The target is 7-carboxy-7-deazaguanine synthase (QueE) from Hyperthermus butylicus.

Target sequence: MSRSARRKTSALNTVLRVVEVFASIQGEGPFTGTYSVFVRLAGCNLRCPFCDTRYAWSLEAGKPLGVEELVEEIARYEPSLVVITGGEPLLQRHPLNSLVEGLESLGLRVQLETNGILPAPARDEQLWRVYHVVSPKDVPVRVPGAKLHPSWVDYARATGRAWFKFLVANEQHVREVAEYVAKLGIPRSRVYIMPLTPEKLDMKELLELHSRIASLAVKWRLNFSPRLHLLVQLP

Starting minibinder sequence: SPEDVIREIDETLAKVWELTAKALEAARRGNLEEAARYLREALELMRKAAELARRIGHEELEREIRWYIELIERLIEIIREQRE

Backbone model:
């Protein structure tokens, strides 16, 4: 086991502000159903009205953890996938690249979740080689300042390692998403629509909403994402 | 008009995130003073956006911008702590 490359990183560049680390199932997007470890990073550059992780918005919500220590903690779970989420993980871009390097050195598969406001990875970044699920927040409900950086479409085309996921409540929302992705040149095979779940749904209502949005996905020839963790009552 | 002011705020927020991206890249390259300079410029733009939101009485947007100000201030502090 080589530790020499990690020791060359500055102390601050090897520290991430982390809200929580936990094992669960990836409930959304292309890796739905995968046994995963979630790493929630502190800080976000949006204040979405639909956010269900508001506790991660402040950088102060995170505890500083060394990247090497975090890699060891993650590895003990023996995950099939490491999901890096937040807030917005790309606010901690440099130490995040160090984390990805450590995880990849152990053969661990990594997926990033991002709102796509900050640019896609450059070719010389460790993040270039991982999977990305990009959730633009300028459609169907526009959040101020939430403009998708155009580099994400170029990155998806160049690498095949990015998908785009949209919360929708009804067919008008799906129409808006379809128009948006067509305008940006995002192929349908890279697009997921997912139910926008209100806070107070019972299980019957949750299943009915999933059925409605799944039917719309078929009608509009888009991929469907469940919120599987809600259906099976996992974090 | 209020719609014109809201459009100006939105454009300003987009510029703030461009500056933040430049700061994060500079920090990745080890150029911590350059990173701090980009973030201070972003902070100045964000303060102008907050004043615009206040002028048109848009309380929700002003609160969001104040939250973003705190975020950028904390990022500047993190950069300064790295310089030791």
């Amino acid at each position: 086991m080589s530790r020499s490359a990690r020791r060359k990183t500055s102390a601050l560049n090897t520290v991430l502000r982390v809200v929580e680390v936990f094992a669960s199932i990836q409930g959304e997007g292309p890796f739905t159903g995968t046994y995963s470890v979630f790493v929630r990073l502190a800080g976000c550059n949006l204040r979405c009205p639909f956010c269900d992780t508001r506790y991660a918005w402040s950088l102060e919500a995170g505890k500083p953890l060394g990247v090497e220590e975090l890699v060891e903690e993650i590895a003990r779970y023996e995950p099939s996938l490491v999901v890096i989420t937040g807030g917005e993980p790309l606010l901690q871009r440099h130490p995040l690249n160090s984390l990805v390097e450590g995880l990849e050195s152990l053969g661990l598969r990594v997926q990033l979740e991002t709102n796509g406001i900050l640019p896609a990875p450059a070719r010389d970044e460790q993040l270039w080689r991982v999977y990305h699920v990009v959730s633009p927040k300028d459609v169907p409900v526009r959040v101020p300042g939430a403009k998708l950086h155009p580099s994400w479409v170029d990155y998806a085309r160049a690498t095949g390692r990015a998908w785009f996921k949209f919360l929708v409540a009804n067919e008008q929302h799906v129409r808006e998403v379809a128009e948006y992705v067509a305008k940006l040149g995002i192929p349908r095979s890279r697009v997921y629509i997912m139910p926008l779940t209100p806070e107070k749904l019972d299980m019957k209502e949750l299943l009915e909403l999933h059925s409605r949005i799944a039917s719309l996905a078929v009608k509009w020839r888009l991929n469907f994402s469940p919120r599987l963790h809600l259906l099976v009552q996992l974090p | 008009s209020p719609e014109d002011v809201i459009r100006e705020i939105d454009e300003t927020l987009a510029k703030v995130w461009e500056l933040t991206a430049k700061a994060l890249e500079a920090a990745r390259r080890g150029n911590l003073e350059e990173a701090a300079r980009y973030l201070r410029e972003a902070l100045e733009l964000m303060r102008k956006a907050a004043e615009l939101a206040r002028r048109i009485g848009h309380e929700e947007l002003e609160r969001e911008i104040r939250w973003y100000i705190e975020l950028i201030e904390r990022l500047i502090e993190i950069i300064r702590e790295q310089r030791e």

Every structure and binding outcome described here is computed rather than measured.

## Step 1: Positions 67 and 82

Do the binder substitutions Trp67→Glu and Gln82→Leu make a better or a worse binder?

Prediction: Probably a worse one, so the starting design stays. On the binder's third helix, Trp67 lies against target Cys44 and Trp57, whereas Glu67 forms a salt bridge with target Arg47. Leu82 reaches target Leu12, where Gln82 has no steady partner. The two effects cannot be separated here.

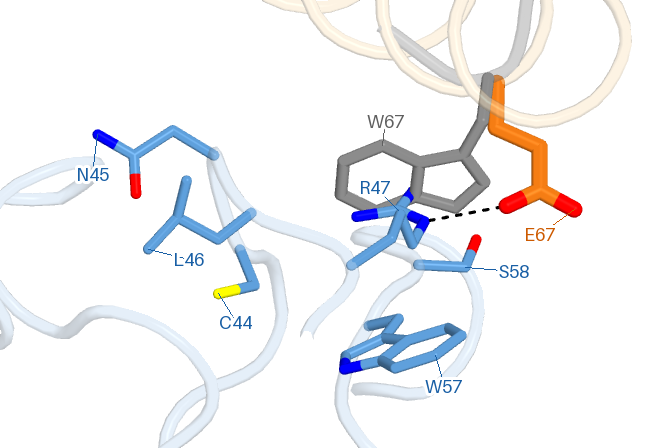
Trp67→Glu near target Cys44, Arg47 and Trp57, with the old side chain gray, the new one orange and target residues blue. Each close-up shows one of several predicted models, with close polar atoms joined by dashes; a bond that most other predictions lack is treated as absent in the text.

## Step 2: Positions 68 and 74

How does Tyr68→Leu with Arg74→Asn fare against the best design so far?

Prediction: About equally, and neither is kept. On helix 3, Leu68 still meets target Asn45 but loses tyrosine's contact with target Leu46 and hydrogen bond to the target's Arg47 backbone. Asn74 keeps target Leu59, giving up both a salt bridge to target Glu60 and a like-charge approach to target Arg17. Other contacts also go, but new salt bridges from binder Arg28 and Arg29 to target Glu125 and Asp124 may compensate.

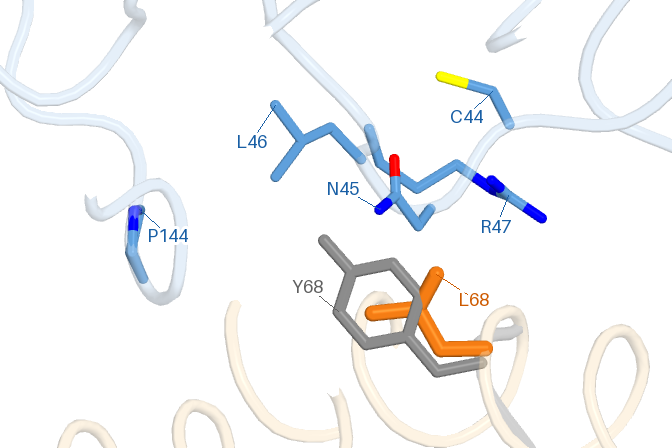
Tyr68→Leu near target Asn45, Leu46 and Arg47.

## Step 3: Positions 25 and 67

Is Glu25→Tyr with Trp67→Glu neutral for binding?

Prediction: No, it is beneficial, and both carry forward. Position 25, on helix 1, makes no lasting contact either way. Glu67 again trades aromatic packing for a salt bridge with target Arg47. That charge pairing plausibly helps, although step 1 shows that it does not guarantee a gain.

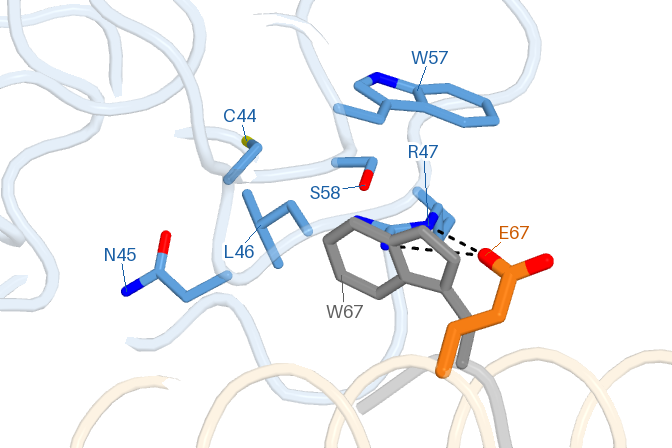
Trp67→Glu near target Cys44, Arg47 and Trp57.

## Step 4: Positions 68 and 74

Would you keep or drop Tyr68→Ser with Arg74→Ala?

Prediction: Drop it; binding suffers. Tyr68 covers target Asn45, Leu46 and Arg47, while Ser68 only grazes Asn45 and loses the backbone hydrogen bond. Ala74 hardly reaches target Leu59 and cannot pair with target Glu60. Together, these side chains seem too short for this surface.

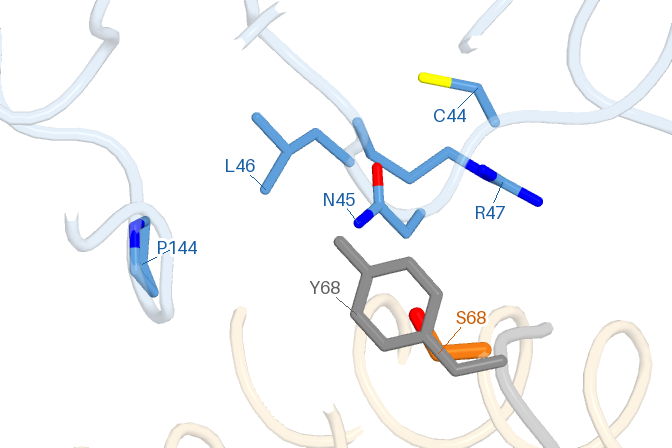
Tyr68→Ser near target Asn45, Leu46 and Arg47.

## Step 5: Positions 21 and 25

Would Ala21→Ser with Tyr25→Glu be a gain or a loss for binding?

Prediction: A slight gain, and both are kept. On helix 1, serine rests against target Pro119 as alanine does, and the restored Glu25 has no steady partner. Elsewhere, binder Leu13 regains target Pro144 and binder Trp17 hydrogen-bonds to the target's Asn45 backbone, so the benefit may be indirect.

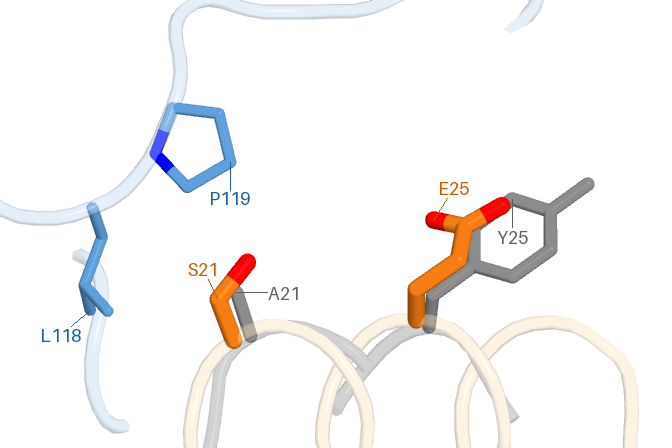
Ala21→Ser and Tyr25→Glu, with target Leu118 and Pro119.

## Step 6: Positions 21 and 60

Does the variant with Ser21→Ala and Glu60→Tyr bind less well than the best design so far?

Prediction: Yes, less well, so it is dropped. Position 21 keeps target Pro119. Binder Glu60, on helix 3, has no regular contact, and its replacement merely brushes target Arg47. These contacts do not explain the loss.

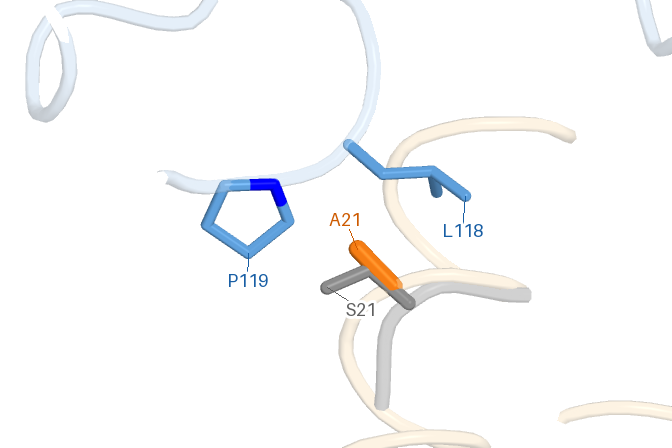
Ser21→Ala near target Leu118 and Pro119.

## Step 7: Positions 20 and 21

Do Thr20→Leu and Ser21→Ala make a better or a worse binder?

Prediction: Neither; it stays comparable and is set aside. Binder Thr20 skims target Leu91, whereas Leu20 settles against target Leu118, and Ala21 keeps target Pro119. Binder Leu24 loses target Leu91, so one hydrophobic contact may simply replace another.

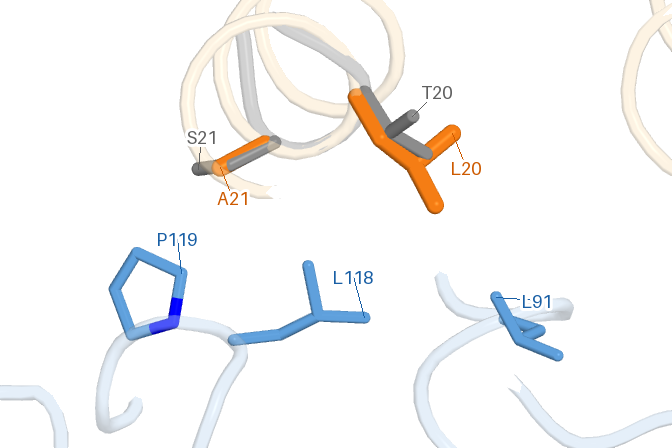
Thr20→Leu and Ser21→Ala near target Leu91, Leu118 and Pro119.

## Step 8: Positions 21 and 78

How does Ser21→Ala with Ile78→Trp fare against the best design so far?

Prediction: About equally, so nothing changes. Position 21 again holds target Pro119. On helix 3, Trp78 exchanges isoleucine's faint contacts with target Arg17 and Leu59 for packing against target Leu12. Binder Glu18 also pairs with target Lys147, yet the added contacts bring no clear benefit.

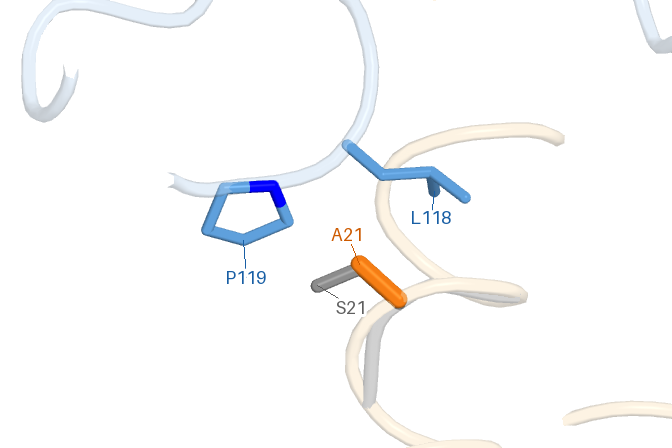
Ser21→Ala beside target Leu118 and Pro119.

## Step 9: Positions 14 and 21

Is Ala14→Ser with Ser21→Ala neutral for binding?

Prediction: No, it is slightly beneficial, and both carry forward. On helix 1, Ala14 lightly touches target Gly145, and Ser14 also grazes target Lys147. Ala21 retains target Pro119. A small polar group may suit the loop beside position 14, but such faint contacts explain little.

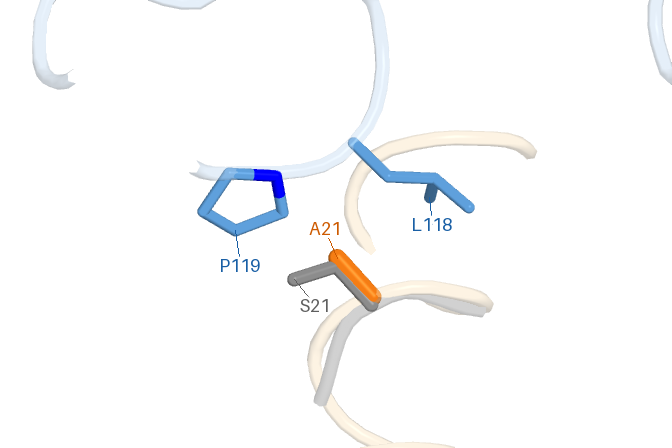
Ser21→Ala with target Leu118 and Pro119.

## Step 10: Positions 14 and 74

Would you keep or drop Ser14→Ala with Arg74→Glu?

Prediction: Either way; binding hardly shifts, and the best design so far stands. Ala14 loses the light touch on target Lys147. Glu74 lies against target Leu59 and Glu60, replacing the salt bridge with a like-charge encounter. Removing arginine's repulsion from target Arg17 may offset that cost.

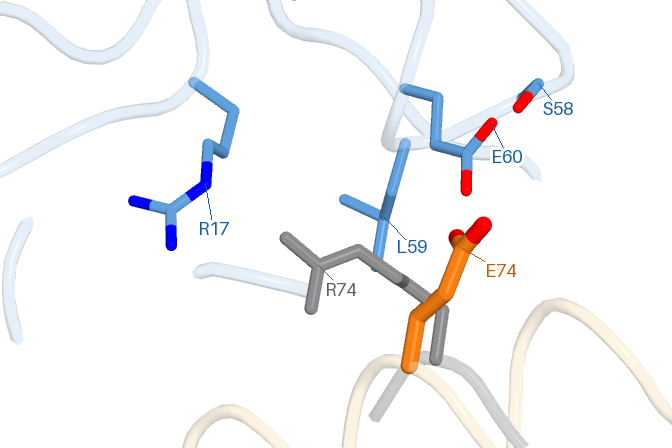
Arg74→Glu near target Arg17, Leu59 and Glu60.

## Step 11: Positions 14 and 71

Would Ser14→Ala with Leu71→Phe be a gain or a loss for binding?

Prediction: A large loss, so both are discarded. Ala14 has no steady contact. On helix 3, Phe71 meets target Leu59 and Leu91 as leucine does, but the binder shifts. Binder Leu13 leaves target Pro144, and binder Tyr68 moves its hydrogen bond from the backbone of target Arg47 to that of Asn45. The rigid ring is probably too bulky here.

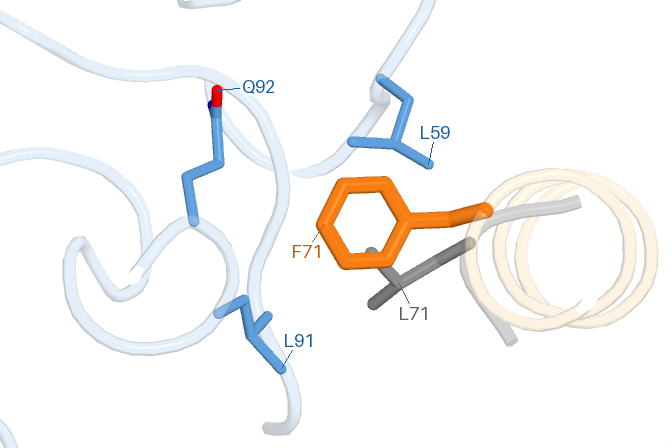
Leu71→Phe near target Leu59, Leu91 and Gln92, with the old binder laid onto the new pose.

## Step 12: Positions 14 and 71

Does the variant with Ser14→Ala and Leu71→Met bind less well than the best design so far?

Prediction: Yes, slightly, and it is not kept. Ala14 brushes only target Gly145. Met71 retains target Leu91 but exchanges target Leu59 for Cys44 and Asn45. A flexible chain may fit more easily than a ring, while branched leucine seems better at spanning both target leucines.

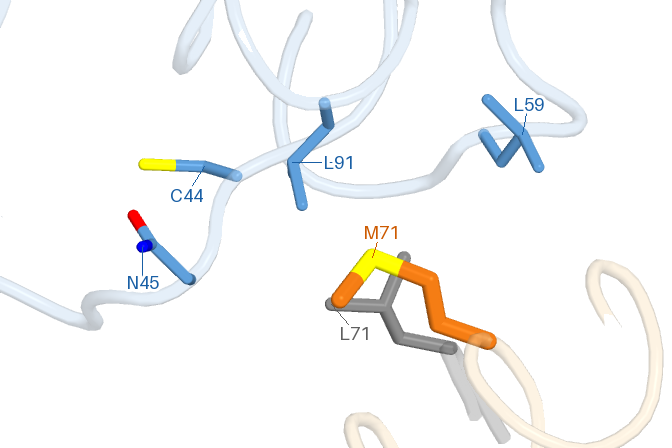
Leu71→Met near target Cys44, Asn45, Leu59 and Leu91.

## Step 13: Positions 14 and 25

Do Ser14→Ala and Glu25→Asp make a better or a worse binder?

Prediction: Neither; it stays comparable and is not adopted. Ala14 loses serine's glancing contacts, and position 25 remains acidic and without a steady partner. Binder Arg28 gains target His94 as binder Leu24 loses target Leu118. The result suggests that Ser14 contributes little.

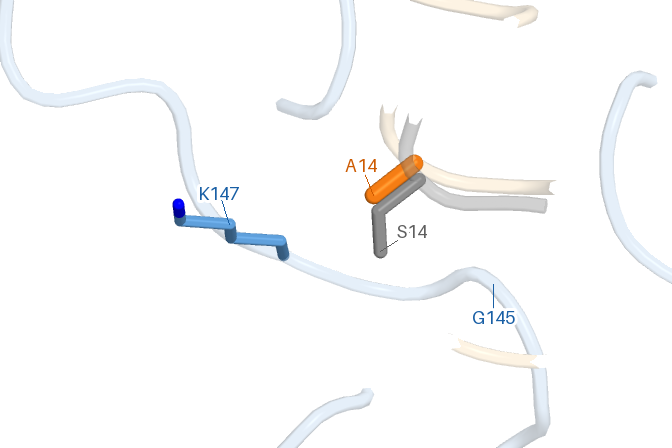
Ser14→Ala near target Gly145 and Lys147.

## Step 14: Positions 14 and 74

How does Ser14→Ala with Arg74→Met fare against the best design so far?

Prediction: It fares worse and is dropped. Ala14 again loses its faint contacts. Met74 rests on target Leu59 and Glu60 without the salt bridge. Since Glu74 is tolerated alongside the same Ala14, this site between charged target residues probably prefers a polar side chain.

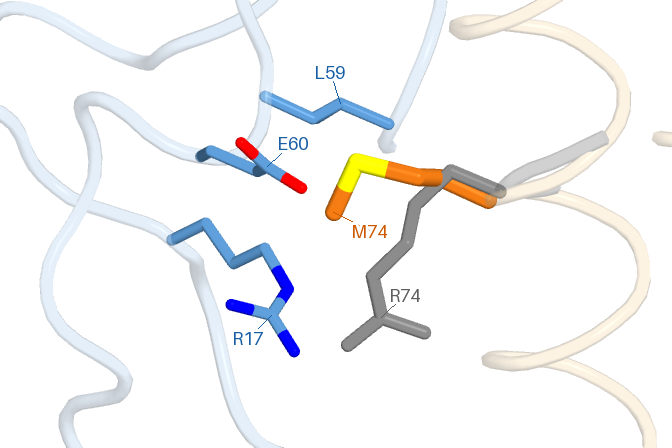
Arg74→Met near target Arg17, Leu59 and Glu60.

## What the target wants

The best design overall comes from step 9. It differs from the start only by Ala14→Ser and Trp67→Glu, yet is predicted to bind far better, with a confidently modelled interface.

Final sequence: SPEDVIREIDETLSKVWELTAKALEAARRGNLEEAARYLREALELMRKAAELARRIGHEELEREIREYIELIERLIEIIREQRE

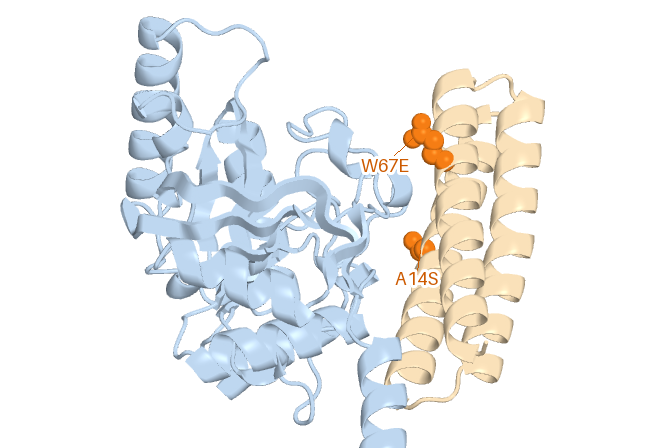
The final complex, with the target pale blue, the binder pale orange, and binder Ser14 and Glu67 as orange spheres.

On binder helix 3, the predictions favor an acidic residue at 67 facing target Arg47, though that substitution is never tested alone, and leucine at 71 against target Leu59 and Leu91. They also favor a sizeable side chain at 68, such as tyrosine, over the target's Asn45 loop, and a polar one at 74, where either charge is tolerated.

On helix 1, alanine or serine suits both 14 and 21. Hydrophobic Leu13, Trp17 and Leu24 meet target Pro144, Ile117 and Leu91, respectively. Binder Asp10 pairs with target Arg142, and binder Arg28 and Arg29 with the target's acidic Asp124–Glu125 patch. These hydrophobic and charged positions are never varied, so their value is inferred from contacts.

The predictions argue against a bulky ring at 71, methionine at 74, and small side chains at both 68 and 74. They give no clear reward for the variants that add hydrophobic bulk at binder positions 20, 60, 78 or 82.